Side-Chain Chemistry at a Binding Site on FolC

The target is the FolC bifunctional protein from Blattabacterium sp., and the binder is a minibinder of 64 residues. Nothing here was measured at the bench: structures and outcomes alike are computed by a structure prediction model, and whether any design really binds is unknown.

Target sequence: MVNKQLKKESYEKLHLVLGFVREKKVDKLLKHFPVESFYYFCQPNIDRKYSIYDLIILINKLFKNRDRINFYPSVIKAFLYAKSKASKNDLILISGSTFVVSEILLYYKNFFLTFE
Starting binder sequence: METKKERRRKQLAEVEKGLKIVKKAQKYEDSDDEEVQEKLLKIPVRIRQTPDGPDIVFSSPDDN

Predicted complex (target, then binder):
């Protein structure tokens, strides 16, 4: 489903900022994203987060090549790193949980209201 | 001619639209229904770098 949406978009490289809540079946959710992407795993700032430490253990079992895998303890830090790596023709996609998406949207809302 | 301020206003409107949708979706975050979990992944934020700054798009092309 997410893969079908991405196939319709034109981009050179895809950067995925992904964080989850605890007890999500992360291995099943990851199948919806392209394997050949750059991954920036993080944790949402909520008590029921899927912790970055547990994610490191899981992701190391699932991915053989870790050259494109990154881990950050916060959504915003992961996003800013992905943004620093993205070129003009790249796409950054933020997903994994509604709390991760909300953190990015609130970051930009505050930016547009305060610093523009 | 429309300016950087109008571009920012359009971007803020996109962000506000996204926040409304995400807040409604958050009550389903704990569902153990795999179809519900897949639908939650369909509400990502897309960001592209442009010469005028980052473009934020909440909805996907398939939402139309």

The site poses a mixed chemical problem. One part is greasy: the target's Leu105, Phe112 and Tyr108 lie on helices beside a strand carrying Leu91, Leu93 and Ile94. Around it sit charges, with Lys24, Lys28 and Lys109 on one hand and Glu9 on the other. A binder must bury the first kind of surface and answer the second. The starting design lays helix 1 along the greasy helices, pairs its strand 1 with the target strand, and sets helix 2 near His32 and Leu29. Each trial below is compared with the best design so far, called the reference.

Trial 1. The swaps are Asp30Ser + Asp32Thr + Glu38Ile. In the binder's loop after helix 1, Asp30 forms a salt bridge with the target's Arg48, while Asp32 touches nothing steadily. Glu38, on helix 2, packs against the target's His32. The variant is annotated as affinity-enhancing, a plain predicted gain, and it becomes the reference. Ser30 now only grazes Arg48, Thr32 still has no steady partner, and Ile38 keeps His32. A greasy side chain may suit His32 better than a charged one, but the three swaps came together and none can be credited alone.

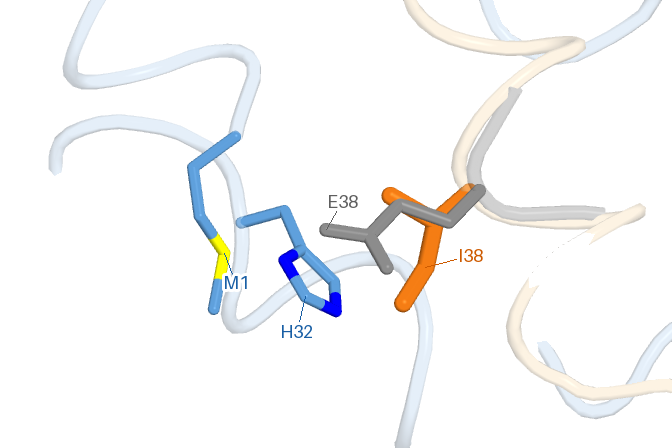
Close-up of Glu38Ile, with the old side chain in gray, the new one in orange and the target's Met1 and His32 in blue. Throughout, dashed lines are the polar contacts of just the one model drawn; the description keeps to bonds found in a majority of the models.

Trial 2. The swaps are Val15Asn + Lys42Ser. Val15, midway along helix 1, packs on the target's Leu105, Lys109 and Phe112; Lys42, at the end of helix 2, lies against Met1. The model shows the target bound by a variant that is predicted to associate far less readily than the reference, which stays as it was. The new pose is too uncertain for its contacts to be read. A polar Asn among greasy neighbors is a likely cost, though Lys42Ser may contribute.

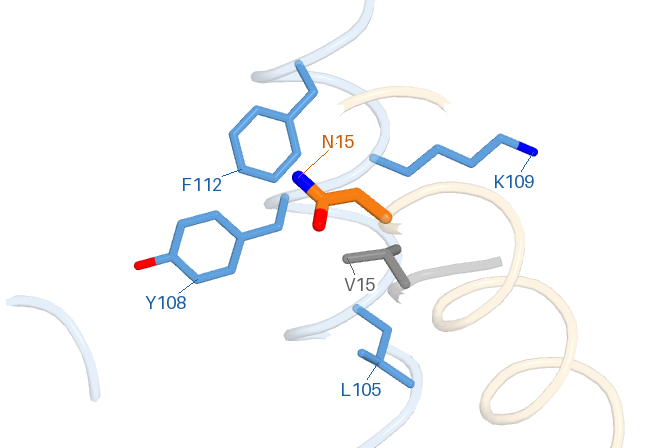
Close-up of Val15Asn, laid onto the earlier design's pose, with the target's Leu105, Tyr108, Lys109 and Phe112.

Trial 3. The swaps are Gln11Leu + Ile38Leu. Gln11, on helix 1, packs on the target's Phe112, and Ile38 on His32. If we introduce this pair, what we will see is tighter predicted binding, by a plain margin, and the variant becomes the reference. Both leucines keep the partners of the residues they replace. In the loop, Thr32 now packs on the target's Glu23 and hydrogen-bonds to Lys25 through its own backbone. An aliphatic side chain probably suits Phe112 better than an amide does, but the trial doesn't separate the two swaps.

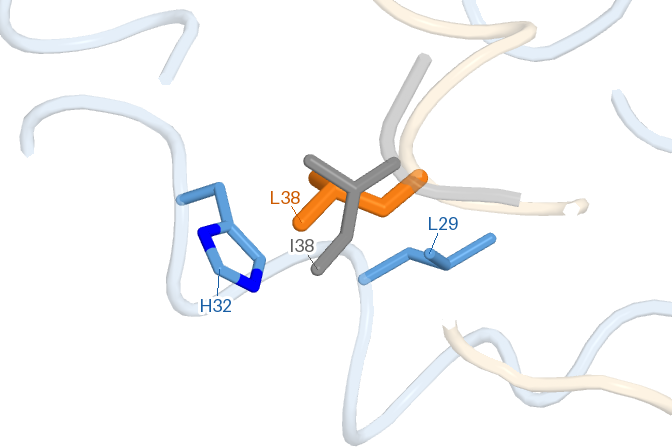
Close-up of Ile38Leu, with the target's Leu29 and His32.

Trial 4. The swaps are Gly18Ile + Ile47Phe + Arg48His. Gly18, on helix 1, just grazes the target's Leu105. On strand 1, Ile47 packs on Phe79, Ile94 and Tyr108 and pairs backbone to backbone with Ile92, while Arg48 forms a salt bridge with Glu9, hydrogen-bonds to the backbone of Ser10 and packs on Leu91. Following these swaps, the target is predicted to be bound far worse than by the reference, which stands. Ile18 now packs on Leu105 and Phe47 adds Ile104, but His48 keeps only Leu91, and the binder's Arg8, Leu11 and Leu12 all leave Phe112. The added bulk may push helix 1 out of place; which swap matters most is unresolved.

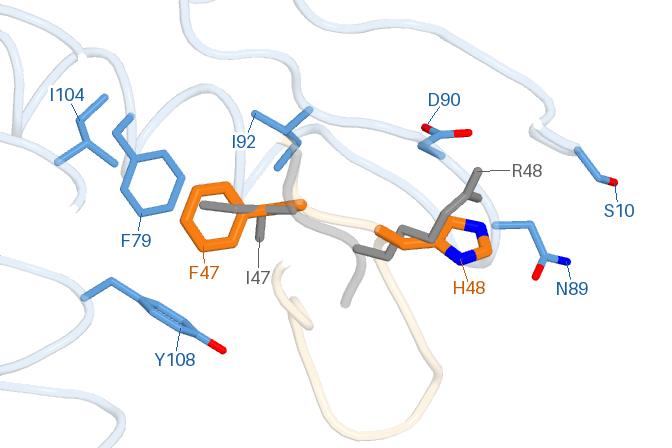
Close-up of Ile47Phe and Arg48His, with the target's Ser10, Phe79, Asn89, Asp90, Ile92, Ile104 and Tyr108.

Trial 5. The swaps are Glu29Pro + Lys42Arg. Glu29, near the end of helix 1, forms a salt bridge with the target's Lys24, hydrogen-bonds to Thr98 and to its backbone, and packs on Ser97, Thr98 and Phe99. Lys42 still lies against Met1. The comment to attach here is that the pair seems to hurt binding, with a large predicted loss, so the reference is unchanged. Pro29 has no steady contact with the target, and Arg42 merely grazes Val2 and Gln5. Proline has neither the charge nor the polar side chain to replace glutamate, which probably accounts for part of the loss.

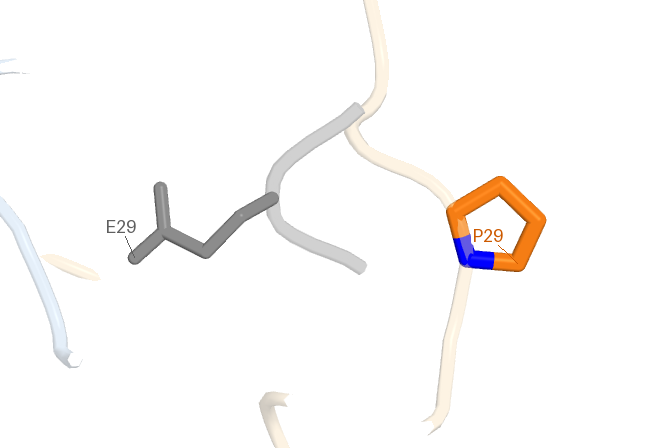
Close-up of Glu29Pro, with the old binder laid onto the new pose; no target residue is close enough to be drawn.

Trial 6. The swaps are Gly18Ala + Ser30Asp + Gln37Tyr. Gly18 and Ser30 make only glancing contact, with Leu105 and with Glu23 and Arg48 respectively. Gln37, on helix 2, hydrogen-bonds to the backbones of the target's Glu23 and Lys25 and packs on Lys24 and Leu29. This variant is annotated as affinity-lowering, with a large predicted drop, and the reference is kept. Ala18 packs on Leu105 and Asp30 regains a salt bridge with Arg48. Tyr37 keeps Lys24 and Leu29 but trades its earlier hydrogen bonds for one to the backbone of Gly96. Elsewhere, Glu29 loses its salt bridge with Lys24, a possible cause, though the contacts don't settle the matter.

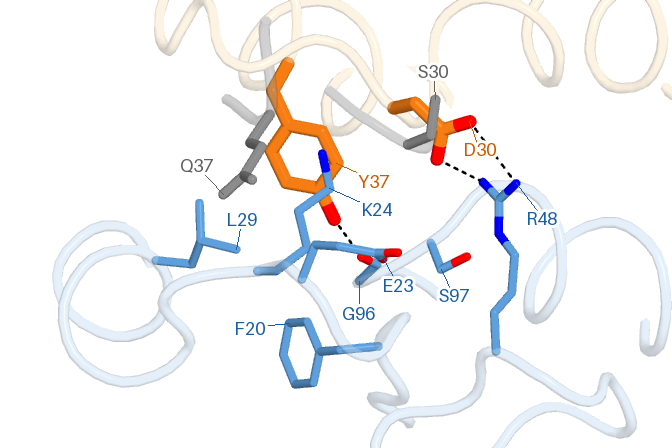
Close-up of Gln37Tyr and Ser30Asp, with the target's Phe20, Glu23, Lys24, Leu29, Arg48, Gly96 and Ser97.

Trial 7. The swaps are Val45Leu + Gln49Tyr, both on strand 1. Val45 pairs backbone to backbone with the target's Ile94 and packs on Ile94 and Leu105. Gln49 hydrogen-bonds to the backbones of Lys83 and Ala86 and packs on Lys83. The model gives the target bound by a variant predicted to associate less readily than the reference, which remains in place. Leu45 keeps its partners and adds Ile104; Tyr49 still packs on Lys83 but has lost both hydrogen bonds. That loss may explain the result, although Val45Leu can't be cleared.

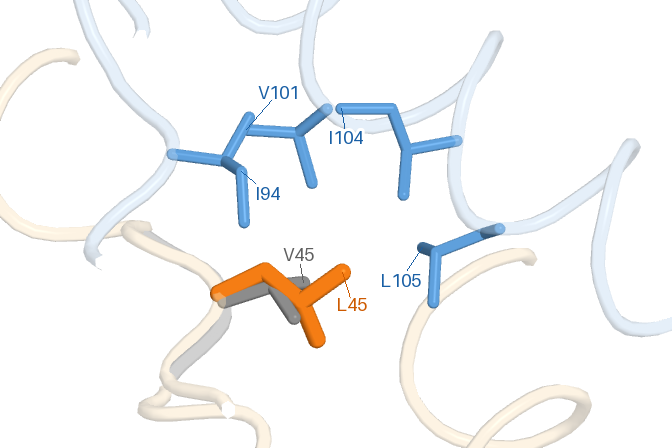
Close-up of Val45Leu, with the target's Ile94, Val101, Ile104 and Leu105.

Trial 8. The swaps are Gln37Glu + Ile43Leu + Arg46Glu. Gln37 holds the contacts described in trial 6, and Ile43, in the loop before strand 1, grazes Thr98 and Val101. Arg46, on strand 1, forms a salt bridge with the target's Glu9 and packs on Glu9, Leu91 and Leu93. If we introduce all three, what we will see is looser predicted binding, by a plain margin, and the reference stands. Glu46 now sits close to Glu9 and keeps only Leu91, Glu37 keeps only Lys24, and Leu43 grazes the same residues as before. Repulsion between like charges at position 46 is the likeliest cost.

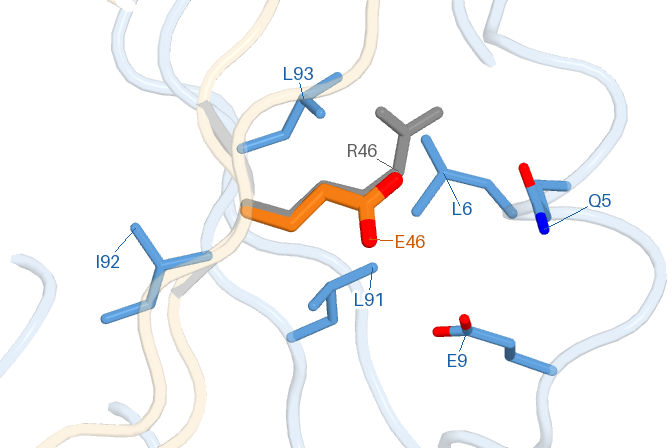
Close-up of Arg46Glu, with the target's Gln5, Leu6, Glu9, Leu91, Ile92 and Leu93.

Trial 9. The swaps are Leu41Trp + Ile47Leu. Leu41, on helix 2, packs on the target's Leu29, Phe33 and Gly96, and its backbone hydrogen-bonds to Ser95. Ile47 has the partners given in trial 4. Following these swaps, the target is predicted to be bound far worse than by the reference, which is retained. Trp41 reaches Val2 as well, but the backbone hydrogen bond to Ser95 is gone. Leu47 keeps its strand pairing and packs on Ile92 in place of Ile94. Tryptophan may simply be too large here, though Ile47Leu was changed at the same time.

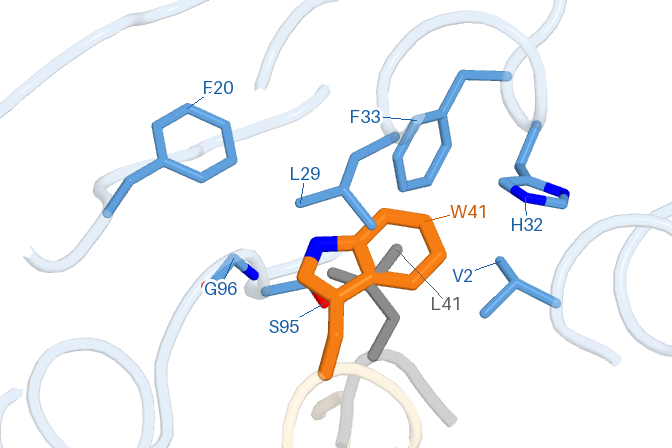
Close-up of Leu41Trp, with the target's Val2, Phe20, Leu29, His32, Phe33, Ser95 and Gly96.

Trial 10. The swaps are Val15Met + Leu38Gln + Val45Tyr. Val15 packs on Leu105, Lys109 and Phe112, Leu38 on His32, and Val45 on Ile94 and Leu105 beside its backbone pairing. The comment for this trio is that it seems to hurt binding, and the predicted loss is large; the reference does not change. Met15 touches Tyr108 and Phe112 but gives up Leu105 and Lys109, Gln38 stays on His32, and Tyr45 has no steady target contact at all. Tyrosine is probably too bulky for the place valine filled, but the other swaps may share the blame.

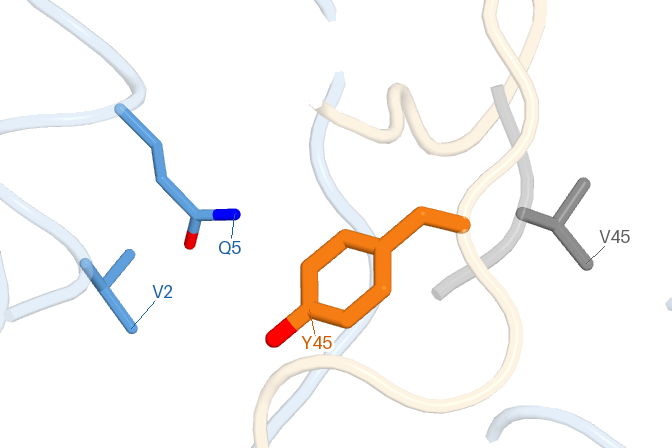
Close-up of Val45Tyr, with the old binder laid onto the new pose and the target's Val2 and Gln5.

Trial 11. The swaps are Glu29Gln + Val45Met. Glu29 holds its salt bridge with Lys24 and its contacts around Thr98; Val45 is placed as before. The variant is annotated as affinity-lowering, again a large predicted drop, and the reference stays. Gln29 still packs on Ser97, Thr98 and Phe99 and still hydrogen-bonds to the backbone of Thr98, but the salt bridge is gone. Met45 keeps its partners and adds Val101, Ile104 and Tyr108. Since glutamine is close to glutamate in size, the missing charge is a reasonable suspect, with Met45 not ruled out.

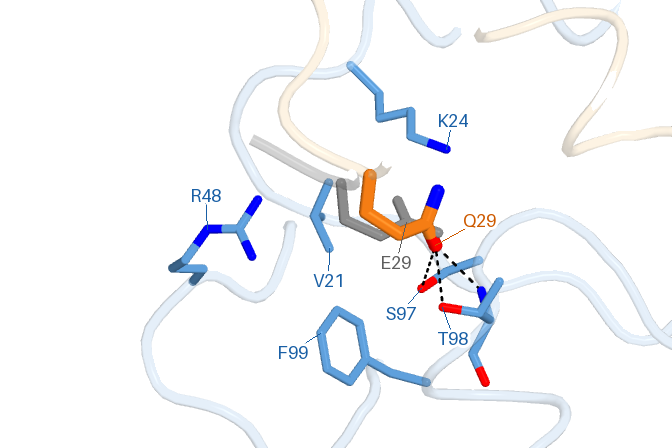
Close-up of Glu29Gln, with the target's Val21, Lys24, Arg48, Ser97, Thr98 and Phe99.

Trial 12. The swaps are Ala25Arg + Glu29Arg + Lys42Met. Ala25, on helix 1, grazes Thr98, Glu29 is the partner of Lys24, and Lys42 packs on Met1. The target is modelled bound by a variant predicted to associate far less readily than the reference, which is carried on unchanged. Arg25 still only grazes Thr98, Arg29 finds no steady partner, and Met42 keeps Met1 and adds Gln5. Arginine carries the same charge as Lys24, so position 29 probably suffers from the reversal.

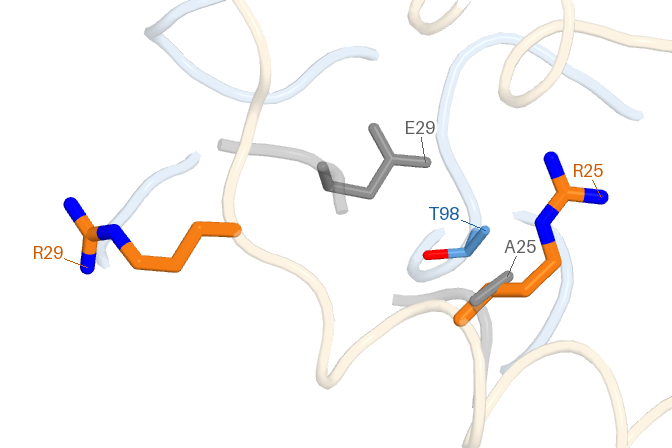
Close-up of Glu29Arg and Ala25Arg, with the old binder laid onto the new pose and the target's Thr98.

Trial 13. The swaps are Leu11Gln + Gln37Tyr. Leu11 packs on Phe112, and Gln37 hydrogen-bonds to the backbones of Glu23 and Lys25 while packing on Lys24 and Leu29. If we introduce both, what we will see is much looser predicted binding, and the reference holds. Gln11 still packs on Phe112, and Tyr37 again turns to the backbone of Gly96. As in trial 6, Glu29 loses its salt bridge with Lys24. Tyr37 may disturb that neighbor, but the loss could also come from Gln11.

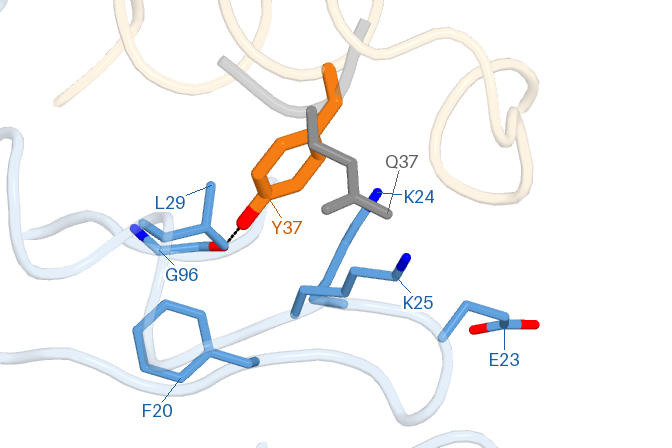
Close-up of Gln37Tyr, with the target's Phe20, Glu23, Lys24, Lys25, Leu29 and Gly96.

Trial 14. The swaps are Lys42Met + Pro44Thr. Lys42 packs on Met1, and Pro44, at the start of strand 1, on Leu93. Following this pair, the target is predicted to be bound better than by the reference, by a plain margin, and the variant becomes the new reference. Met42 keeps Met1, and its backbone hydrogen-bonds to the target's Gln5. Thr44 keeps Leu93 and also hydrogen-bonds to Gln5, as Arg46 now does. Giving the polar Gln5 polar partners probably helps, though the two swaps are not separated.

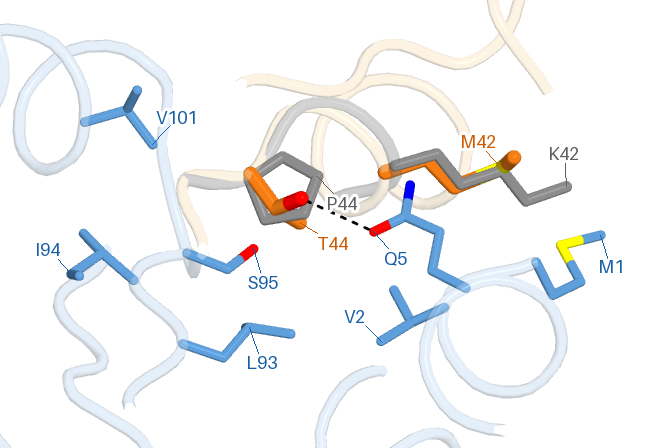
Close-up of Pro44Thr and Lys42Met, with the target's Met1, Val2, Gln5, Leu93, Ile94, Ser95 and Val101.

Trial 15. The swaps are Ile47Ala + Arg48His. Ile47 packs on Phe79, Ile94 and Tyr108 beside its pairing with Ile92; Arg48 has its salt bridge with Glu9, its hydrogen bond to the backbone of Ser10 and its packing on Leu91. The comment attached is that the pair seems to hurt binding, a plain predicted loss, and the reference is kept. Ala47 retains the strand pairing and Phe79 but not Ile94 or Tyr108, and His48 retains only Leu91. The smaller side chain likely leaves greasy surface uncovered, while the lost salt bridge may add to the cost.

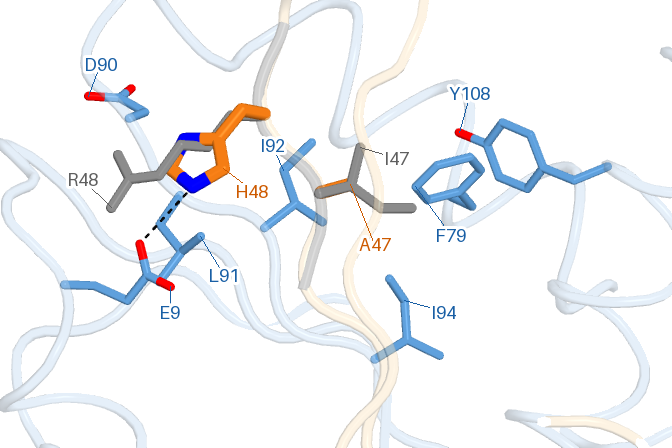
Close-up of Ile47Ala and Arg48His, with the target's Glu9, Phe79, Asp90, Leu91, Ile92, Ile94 and Tyr108.

Trial 16. The swaps are Ser30Val + Leu41Val. Ser30 grazes Glu23 and Arg48; Leu41 packs on Val2, Leu29, Phe33 and Gly96, with its backbone hydrogen-bonded to Ser95. The variant is annotated as affinity-preserving, with predicted binding about the same, and it is not carried forward. Val30 packs on Arg48, and Val41 keeps everything but Val2. Valine is only a little smaller than leucine and just as greasy, which may be why so little changes.

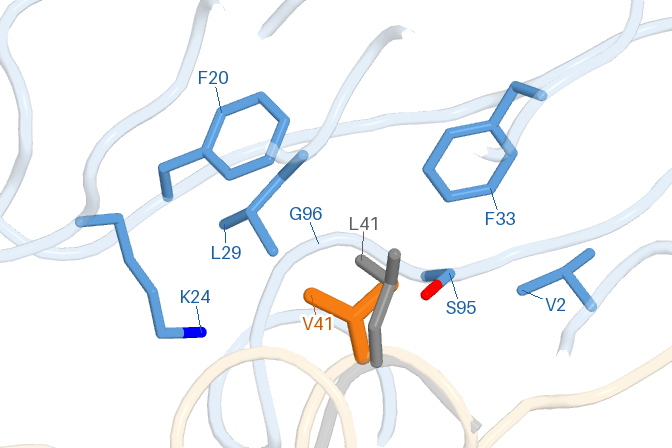
Close-up of Leu41Val, with the target's Val2, Phe20, Lys24, Leu29, Phe33, Ser95 and Gly96.

The overall best is the variant from trial 14. It differs from the starting design by Gln11Leu, Asp30Ser, Asp32Thr, Glu38Leu, Lys42Met and Pro44Thr, and it is predicted to bind far better than the start.

Final binder sequence: METKKERRRKLLAEVEKGLKIVKKAQKYESSTDEEVQLKLLMITVRIRQTPDGPDIVFSSPDDN

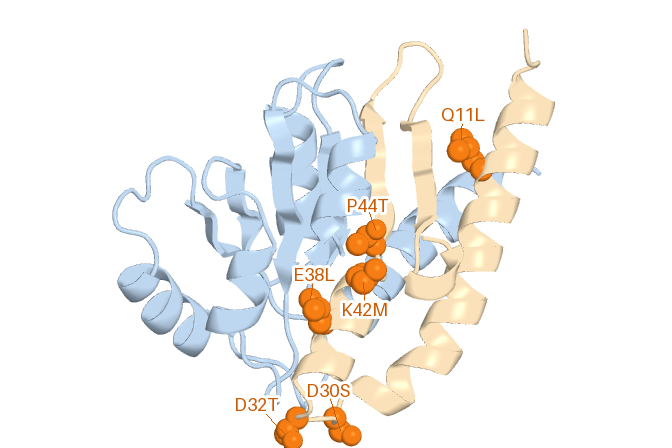
The whole final complex, with the target in pale blue, the binder in pale orange and the side chains that differ from the start as orange spheres.

What this target wants from a binder

The predictions favor a greasy face on helix 1, with Leu11, Leu12, Val15 and Leu19 set against the target's Leu105, Lys109 and Phe112. At position 15, both Asn and Met appear only in losing combinations. Gly18 is best left small, since Ala and Ile both came with large losses, though never alone.

Glu29 looks like the key charged residue, answering Lys24 and Thr98. Pro, Gln and Arg each came with a large predicted loss there, always beside other swaps. Gln37 is also worth keeping: Tyr fared badly twice and Glu once, again in company.

On strand 1, Val45 and Ile47 seem closely matched to their surroundings. Larger residues at 45, and Phe, Leu or Ala at 47, all belonged to losing variants. Arg46 and Arg48 should stay basic to face Glu9; an acid at 46 is the clearest thing to avoid, and His48 lost its salt bridge both times.

Helix 2 favors an aliphatic residue at 38, against His32, and at 41, where Leu and Val look interchangeable but Trp does not. Met42 and Thr44 work as a pair around Met1, Gln5 and Leu93; Met42 did not rescue the variant with Arg29. Position 30 seems more forgiving, since Ser and Val are predicted to do about equally well. Most of these lessons rest on swaps made together, so single swaps would be the way to test them.